The target was a BolA family transcriptional regulator from Alphaproteobacteria.

Target sequence: MNRIERIKKILFADFEPSRLDLKDHSFKHSGHNNFDGTGMTHLYLQIKSDKFKGKKLIEIHKMINSSIKIEYENGLHSLEIKIINY

Starting minibinder: QSFKELYEEALGKVLKEDGLKIKSAVEEPYGLHVIILEDKNGNVYEVKYNLSKNEIEFIGLSDELQEKIKKELQ

Backbone model:
């Protein structure tokens, strides 16, 4: 299971999103694409979840980054997040 | 949403009370957010926040302001 598939699985389990899109943007961030054997070091997430309602943006970002903490330990460099309809 | 927008929402009131503005907010590798603050005299200060670990490092800020920022982020 690649990193995008793992993150999608985690985010579906934790947040039950009505919208979830996760894209690999690694080519945008270096002339040195730093593959760790899987690639996908710079990701762009768009997500909508009723579990985010009434929460500050920083809290939502903390919730998401906490859920996928292991991926930063295993080679994820960057996760850009857009909360849909915030 | 930009990282600057994120931290304006989280810290804007606390920073304004102490005469500070966010100059920049960027992500460095492995989920580290680096927020550069500026006072009225052009002095700069840093907040380095790792969201996944919930860890903060401060450069140049008073202990009182550090505690206020910790309350907003942690």
């Amino acid at each position: 299971m690649n990193r995008i598939e793992r993150i999608k699985k985690i985010l579906f389990a934790d947040f039950e999103p009505s919208r979830l899109d996760l894209k690999d943007h690694s080519f945008k961030h270096s002339g040195h694409n730093n593959f760790d054997g899987t690639g996908m070091t710079h990701l762009y997430l768009q997500i909508k979840s009723d579990k985010f309602k009434g929460k500050k943006l920083i809290e939502i970002h903390k919730m998401i980054n906490s859920s996928i903490k292991i991926e930063y330990e295993n080679g994820l460099h960057s996760l850009e997040i857009k909360i849909i309809n915030y | 949403q930009s990282f600057k927008e994120l931290y304006e929402e989280a810290l804007g009131k606390v920073l304004k009370e102490d005469g500070l503005k966010i100059k920049s907010a960027v992500e460095e590798p492995y989920g580290l957010h680096v927020i550069i603050l500026e006072d009225k005299n052009g002095n700069v200060y840093e907040v380095k926040y790792n969201l996944s670990k919930n860890e903060i490092e401060f450069i140049g800020l008073s202990d009182e302001l550090q505690e206020k920022i910790k309350k907003e982020l942690q």

All structures and outcomes described here were computed predictions, and none was measured experimentally.

## Mutant 1: L6N and E9I

Both changes lay in the binder's first helix, where Leu6 rested against target Leu57, Ile58 and His61, and Glu9 hydrogen-bonded to target Tyr86 and the Leu57 backbone. The mutant was expected to be a far weaker binder than the starting design, which remained the incumbent. It could not be reliably placed on the target. Lost hydrophobic contact, lost hydrogen bonds or both may have been responsible.

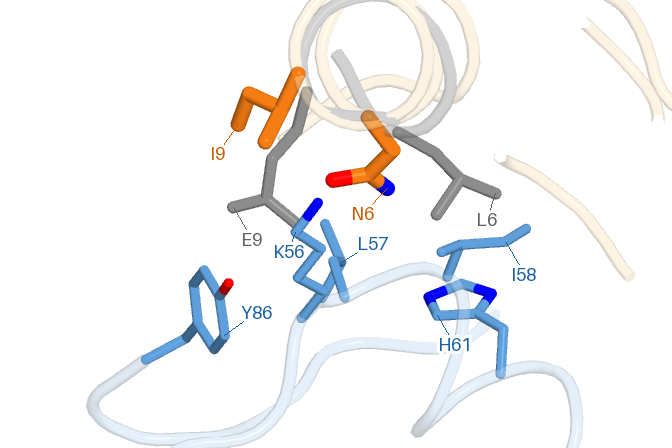
L6N and E9I laid onto the incumbent's pose near target Leu57, Ile58 and Tyr86, with old side chains gray, new ones orange and target residues blue. These views use one predicted model apiece and draw its polar contacts as dashes; the text goes by what most predictions agree on, which may be fewer bonds.

## Mutant 2: L51Q

Leu51, in a binder loop, touched His61, Lys62 and Asn65 on a target helix. Glutamine here was expected to make a weaker binder. It kept the first two contacts and hydrogen-bonded to Asn65, but that bond apparently did not repay the cost of removing water from an amide.

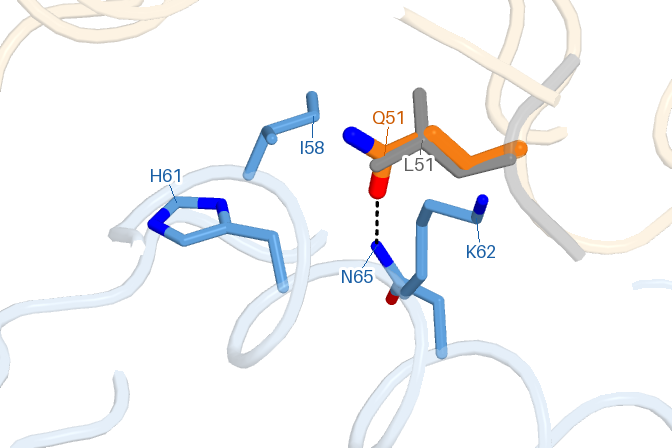
L51Q beside target His61, Lys62 and Asn65.

## Mutant 3: L6A

This change trimmed the binder leucine that met target Leu57, Ile58 and His61. Predicted binding was about the same, and the incumbent stayed. Alanine still reached Leu57 and Ile58, suggesting that leucine's contact with His61 was dispensable.

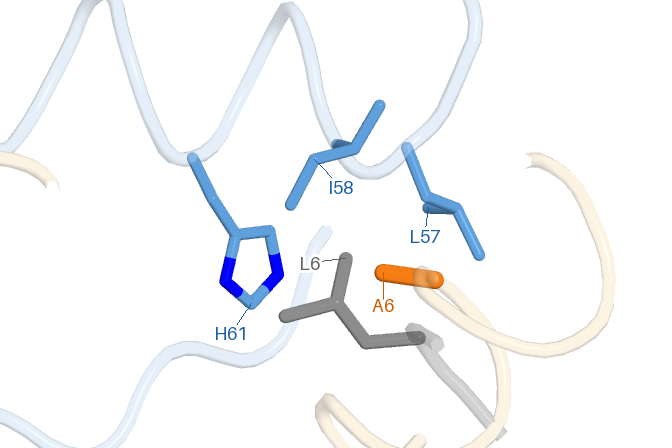
L6A beside target Leu57, Ile58 and His61.

## Mutant 4: L6H

Histidine replaced the same leucine opposite target Leu57, Ile58 and His61. A much weaker binder was expected, and no dependable binding arrangement emerged. A rigid, polar ring probably suited this largely aliphatic patch poorly.

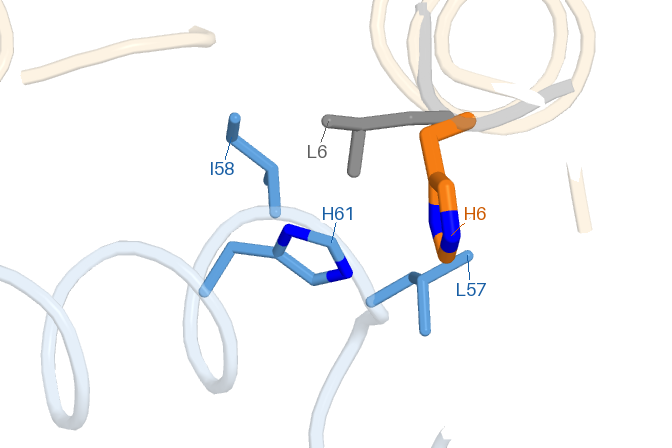
L6H laid onto the incumbent's pose near target Leu57, Ile58 and His61.

## Mutant 5: Y7M, A10V and Y30M

In the binder's first helix, Tyr7 and Ala10 touched target Ile58. Binder loop residue Tyr30 lay along target Gly75, Leu76 and His77, hydrogen-bonding to the histidine through both backbone and side chain. Together the changes were expected to weaken binding greatly. Binder Met7 and Val10 only grazed Ile58, while Met30 met target Tyr72 and Glu73 instead. Both regions seemed to have loosened, so no single change could be blamed.

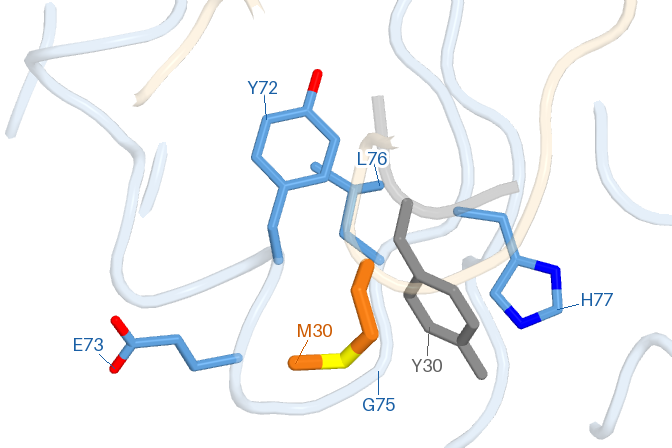
Y30M with target Tyr72, Glu73 and His77.

## Mutant 6: L6Y

Tyrosine took over from binder Leu6, the partner of target Leu57, Ile58 and His61. The mutant was expected to be a weaker binder. It sat differently, with Tyr6 against target Lys56 and Ile58, and binder Gln1 and Glu9 lost their hydrogen bonds to the target backbone. The bulky ring likely forced this shift, which a new salt bridge from Glu9 to target Lys56 did not offset.

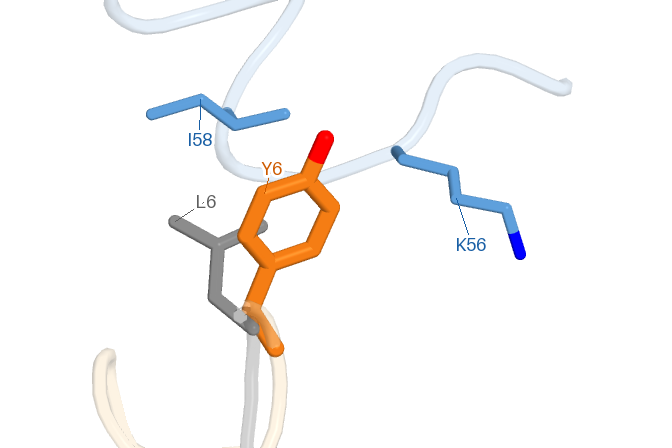
L6Y near target Lys56 and Ile58, with the old binder laid onto the new pose.

## Mutant 7: L51P and S52G

In this binder loop, Leu51 contacted target His61, Lys62 and Asn65, and Ser52 contacted target Asn65, Lys69 and Tyr72. Expected to be a stronger binder, the double mutant became the incumbent. Pro51 retained Lys62 and Asn65, Gly52 only brushed the target, and binder Tyr49 gained contact with target Ile58. Proline restricts the backbone and glycine permits unusual turns, so the pair may have improved the loop's shape.

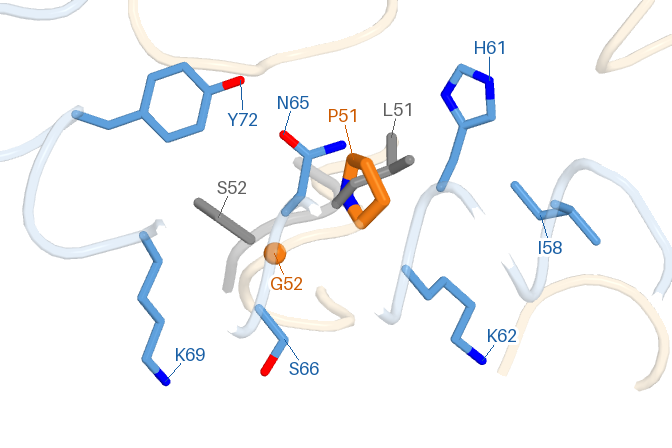
L51P and S52G beside target Lys62, Asn65, Lys69 and Tyr72.

## Mutant 8: E9Y, E27D and Q74A

Binder Glu9 hydrogen-bonded to target Leu57 and Tyr86, and Glu27, on the binder's first strand, to target Ser78 and the Leu79 backbone. The binder's terminal Gln74 skimmed target Lys62. The result was expected to be a weaker binder. Tyr9 touched Leu57 without either hydrogen bond, and the shorter Asp27 bonded only to Ser78. These losses plausibly outweighed a bond from the Ala74 backbone to Lys62.

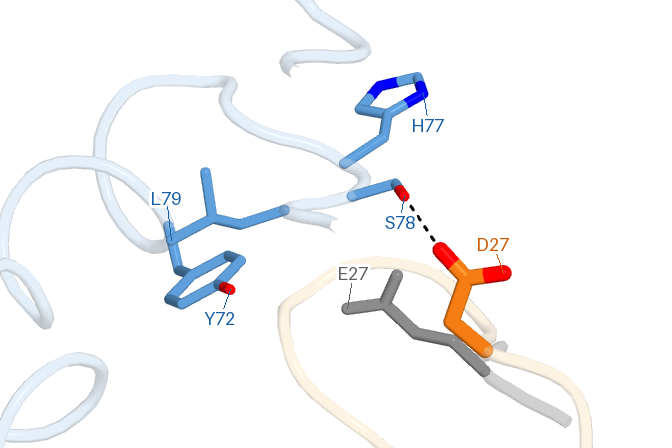
E27D beside target Ser78 and Leu79.

## Mutant 9: E27M, G52A and I56L

Binder Glu27 hydrogen-bonded to target Ser78 and Leu79, Gly52 scarcely reached the target helix, and Ile56, on the binder's fourth strand, had no persistent target contact. This combination was expected to be a stronger binder and was carried forward. Met27 lay against Ser78 and Leu79, Ala52 met target Asn65, Lys69 and Tyr72, and Leu56 stayed off the interface. Binder Gly31 also regained a backbone hydrogen bond with target His77. Closer nonpolar packing may have helped, although the changes were not tested separately.

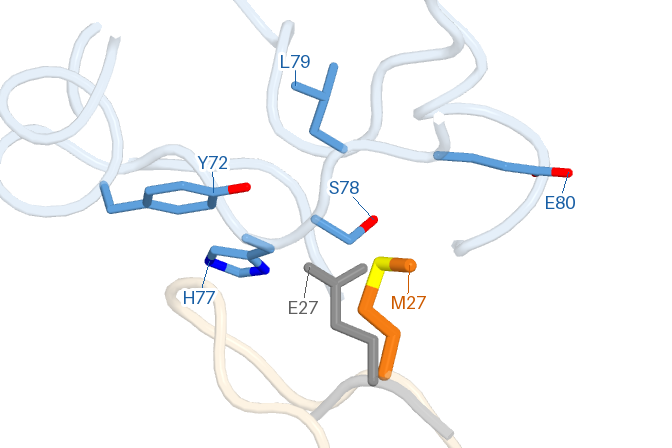
E27M beside target Ser78, Leu79 and Glu80.

## Mutant 10: A52Q

Glutamine replaced the binder's new alanine, which touched target Asn65, Lys69 and Tyr72. This alone was expected to produce a far weaker binder. Gln52 touched the same residues, so the contacts did not explain the drop, though crowding or burial of its amide was possible.

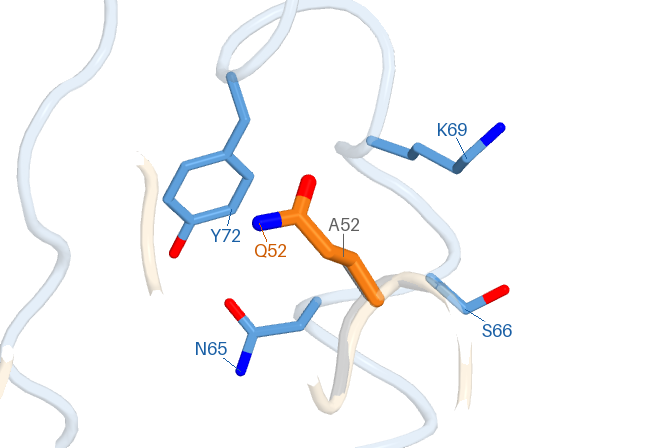
A52Q beside target Asn65, Lys69 and Tyr72.

## Mutant 11: L6Y

This change recurred in the newer incumbent, whose Leu6 still met target Leu57, Ile58 and His61. Now a much weaker binder was expected. No trustworthy placement was found, again consistent with a site that accommodated rings badly.

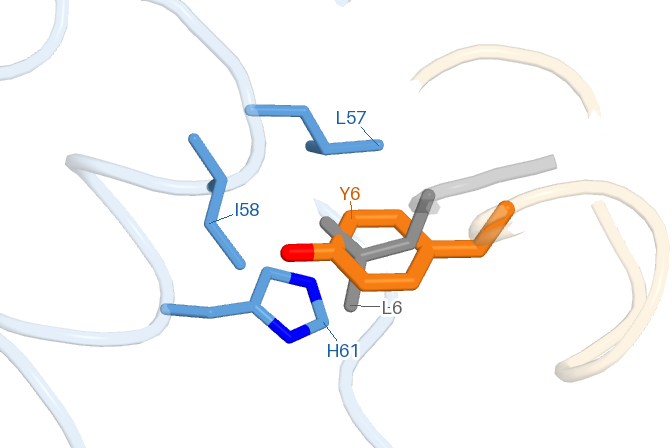
L6Y with target Leu57, Ile58 and His61.

## Mutant 12: Y49D and A52F

Tyr49, on the binder's third strand, leaned on target Lys62, while binder Ala52 faced target Asn65, Lys69 and Tyr72. The mutant was expected to bind far more weakly, and its position on the target was uncertain. Phenylalanine may have been too large, or aspartate may have removed useful packing and unsettled the strand.

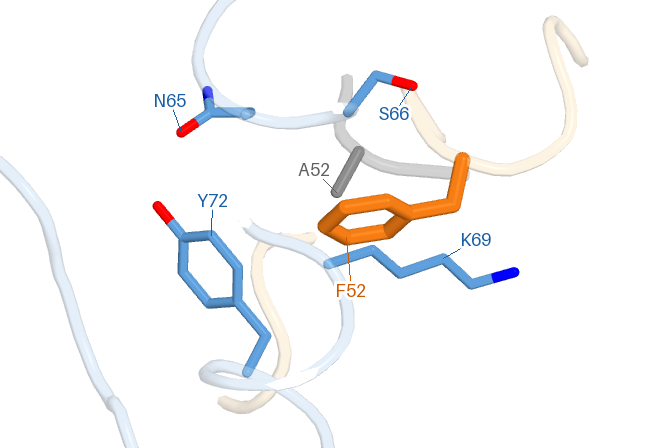
A52F with target Asn65, Lys69 and Tyr72.

## Mutant 13: Q1M, L6Q and E9D

Binder Gln1 touched target Leu57 and hydrogen-bonded to the Ile83 backbone. Binder Leu6 covered target Leu57, Ile58 and His61, and Glu9 bonded to target Leu57 and Tyr86. A far weaker binder was expected, with no reliable contacts to inspect. Methionine lacks glutamine's amide, Gln6 brought polarity to a hydrophobic patch, and aspartate has less reach than glutamate; any of these could have contributed.

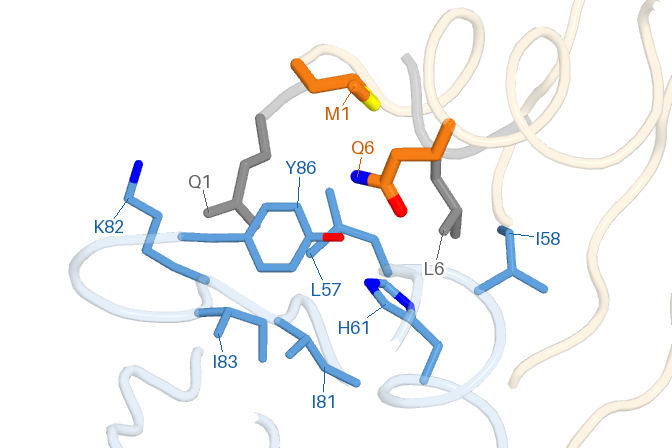
L6Q and Q1M with target Leu57, Ile58, His61 and Ile83.

## Mutant 14: L6I

Binder Leu6 was exchanged for its isomer opposite target Leu57, Ile58 and His61. Expected binding was essentially unchanged, and leucine was kept. Isoleucine touched the same residues, presumably because its size and aliphatic character were so similar.

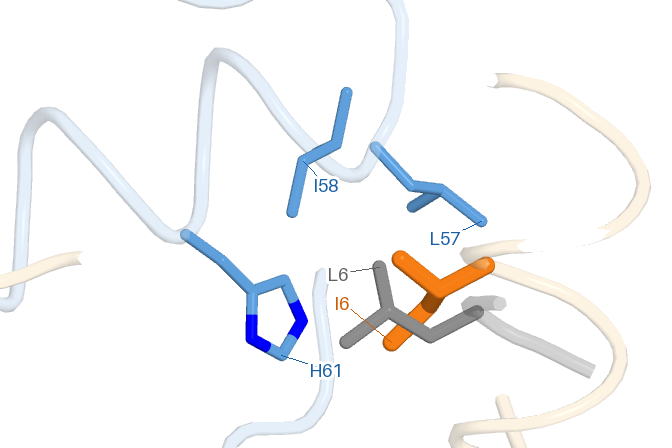
L6I beside target Leu57, Ile58 and His61.

## Mutant 15: L6F, E9A and A52I

Binder Leu6 sat on the patch around target Ile58, Glu9 hydrogen-bonded to target Leu57 and Tyr86, and Ala52 met target Asn65, Lys69 and Tyr72. Changing all three was expected to give a much weaker binder. The complex could not be modelled with confidence. Added bulk at positions 6 and 52 and loss of the carboxylate were all plausible causes.

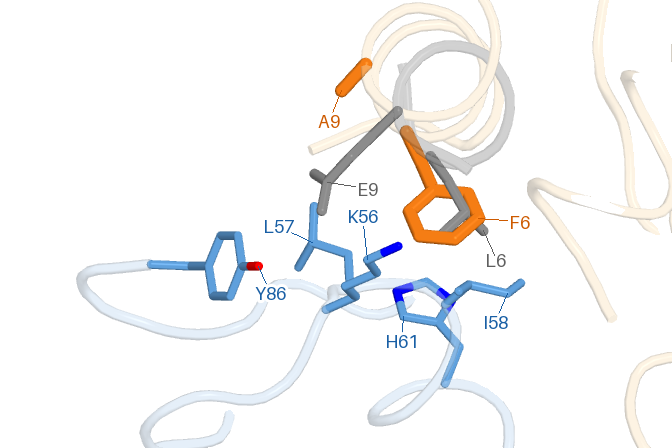
L6F and E9A with target Leu57, Ile58, His61 and Tyr86.

## Mutant 16: Y49F

This change removed the hydroxyl from binder Tyr49, which rested on target Lys62. The mutant was expected to be a stronger binder and replaced the incumbent. Phe49 kept that contact, while binder Tyr30 lost its side-chain hydrogen bond to target His77. The contacts did not account for the gain; perhaps the hydroxyl had been costly to bury.

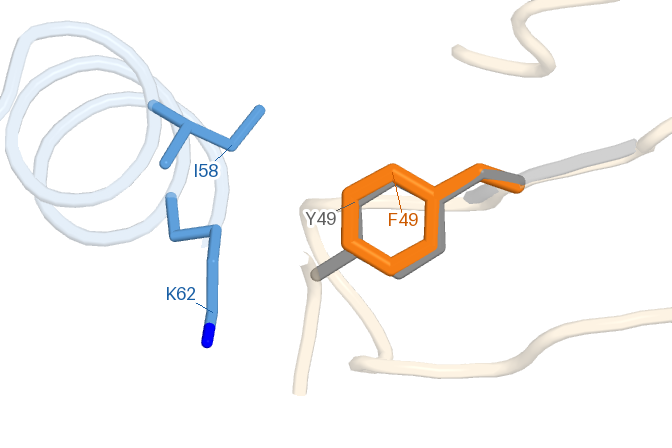
Y49F beside target Ile58 and Lys62.

## What the predictions favored

The best design was mutant 16, which carried E27M, Y49F, L51P, S52A and I56L relative to the start. It was expected to be a far stronger binder than the starting design, and its interface was modelled with confidence.

Final sequence: QSFKELYEEALGKVLKEDGLKIKSAVMEPYGLHVIILEDKNGNVYEVKFNPAKNELEFIGLSDELQEKIKKELQ

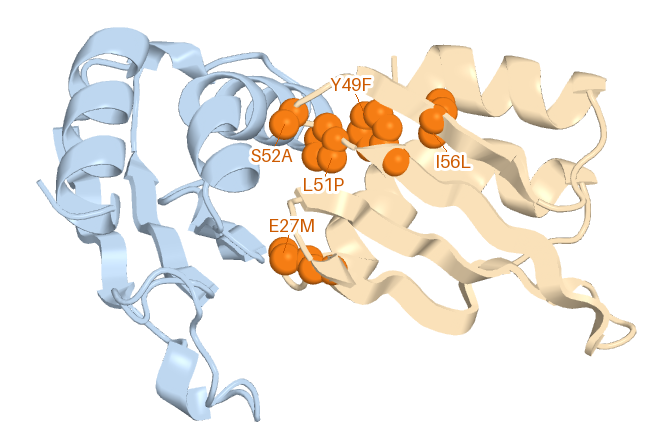
The final complex, with the target pale blue, the binder pale orange and side chains that differ from the start as orange spheres.

Against target Leu57 and Ile58, the predictions favored an aliphatic residue at binder position 6, where leucine, isoleucine and alanine all served. Binder Tyr7, Ala10 and Leu73 also covered Ile58, while Gln1 and Glu9 supplied hydrogen bonds nearby, though none of these was changed alone.

Along the target helix from Lys62 to Tyr72, the preferred binder had phenylalanine at 49, proline at 51 and a small residue at 52. At target His77 through Glu80, it combined backbone hydrogen bonds from its Tyr30 and Gly31 with packing from its Pro29 and Met27. Support for Pro51 and Met27 came only from combined changes.

The predictions disfavored rings at binder position 6 and glutamine at 51 or 52. Every mutant that placed a large side chain at 52 or replaced Glu9 was also expected to bind more weakly, although most of these carried other changes too.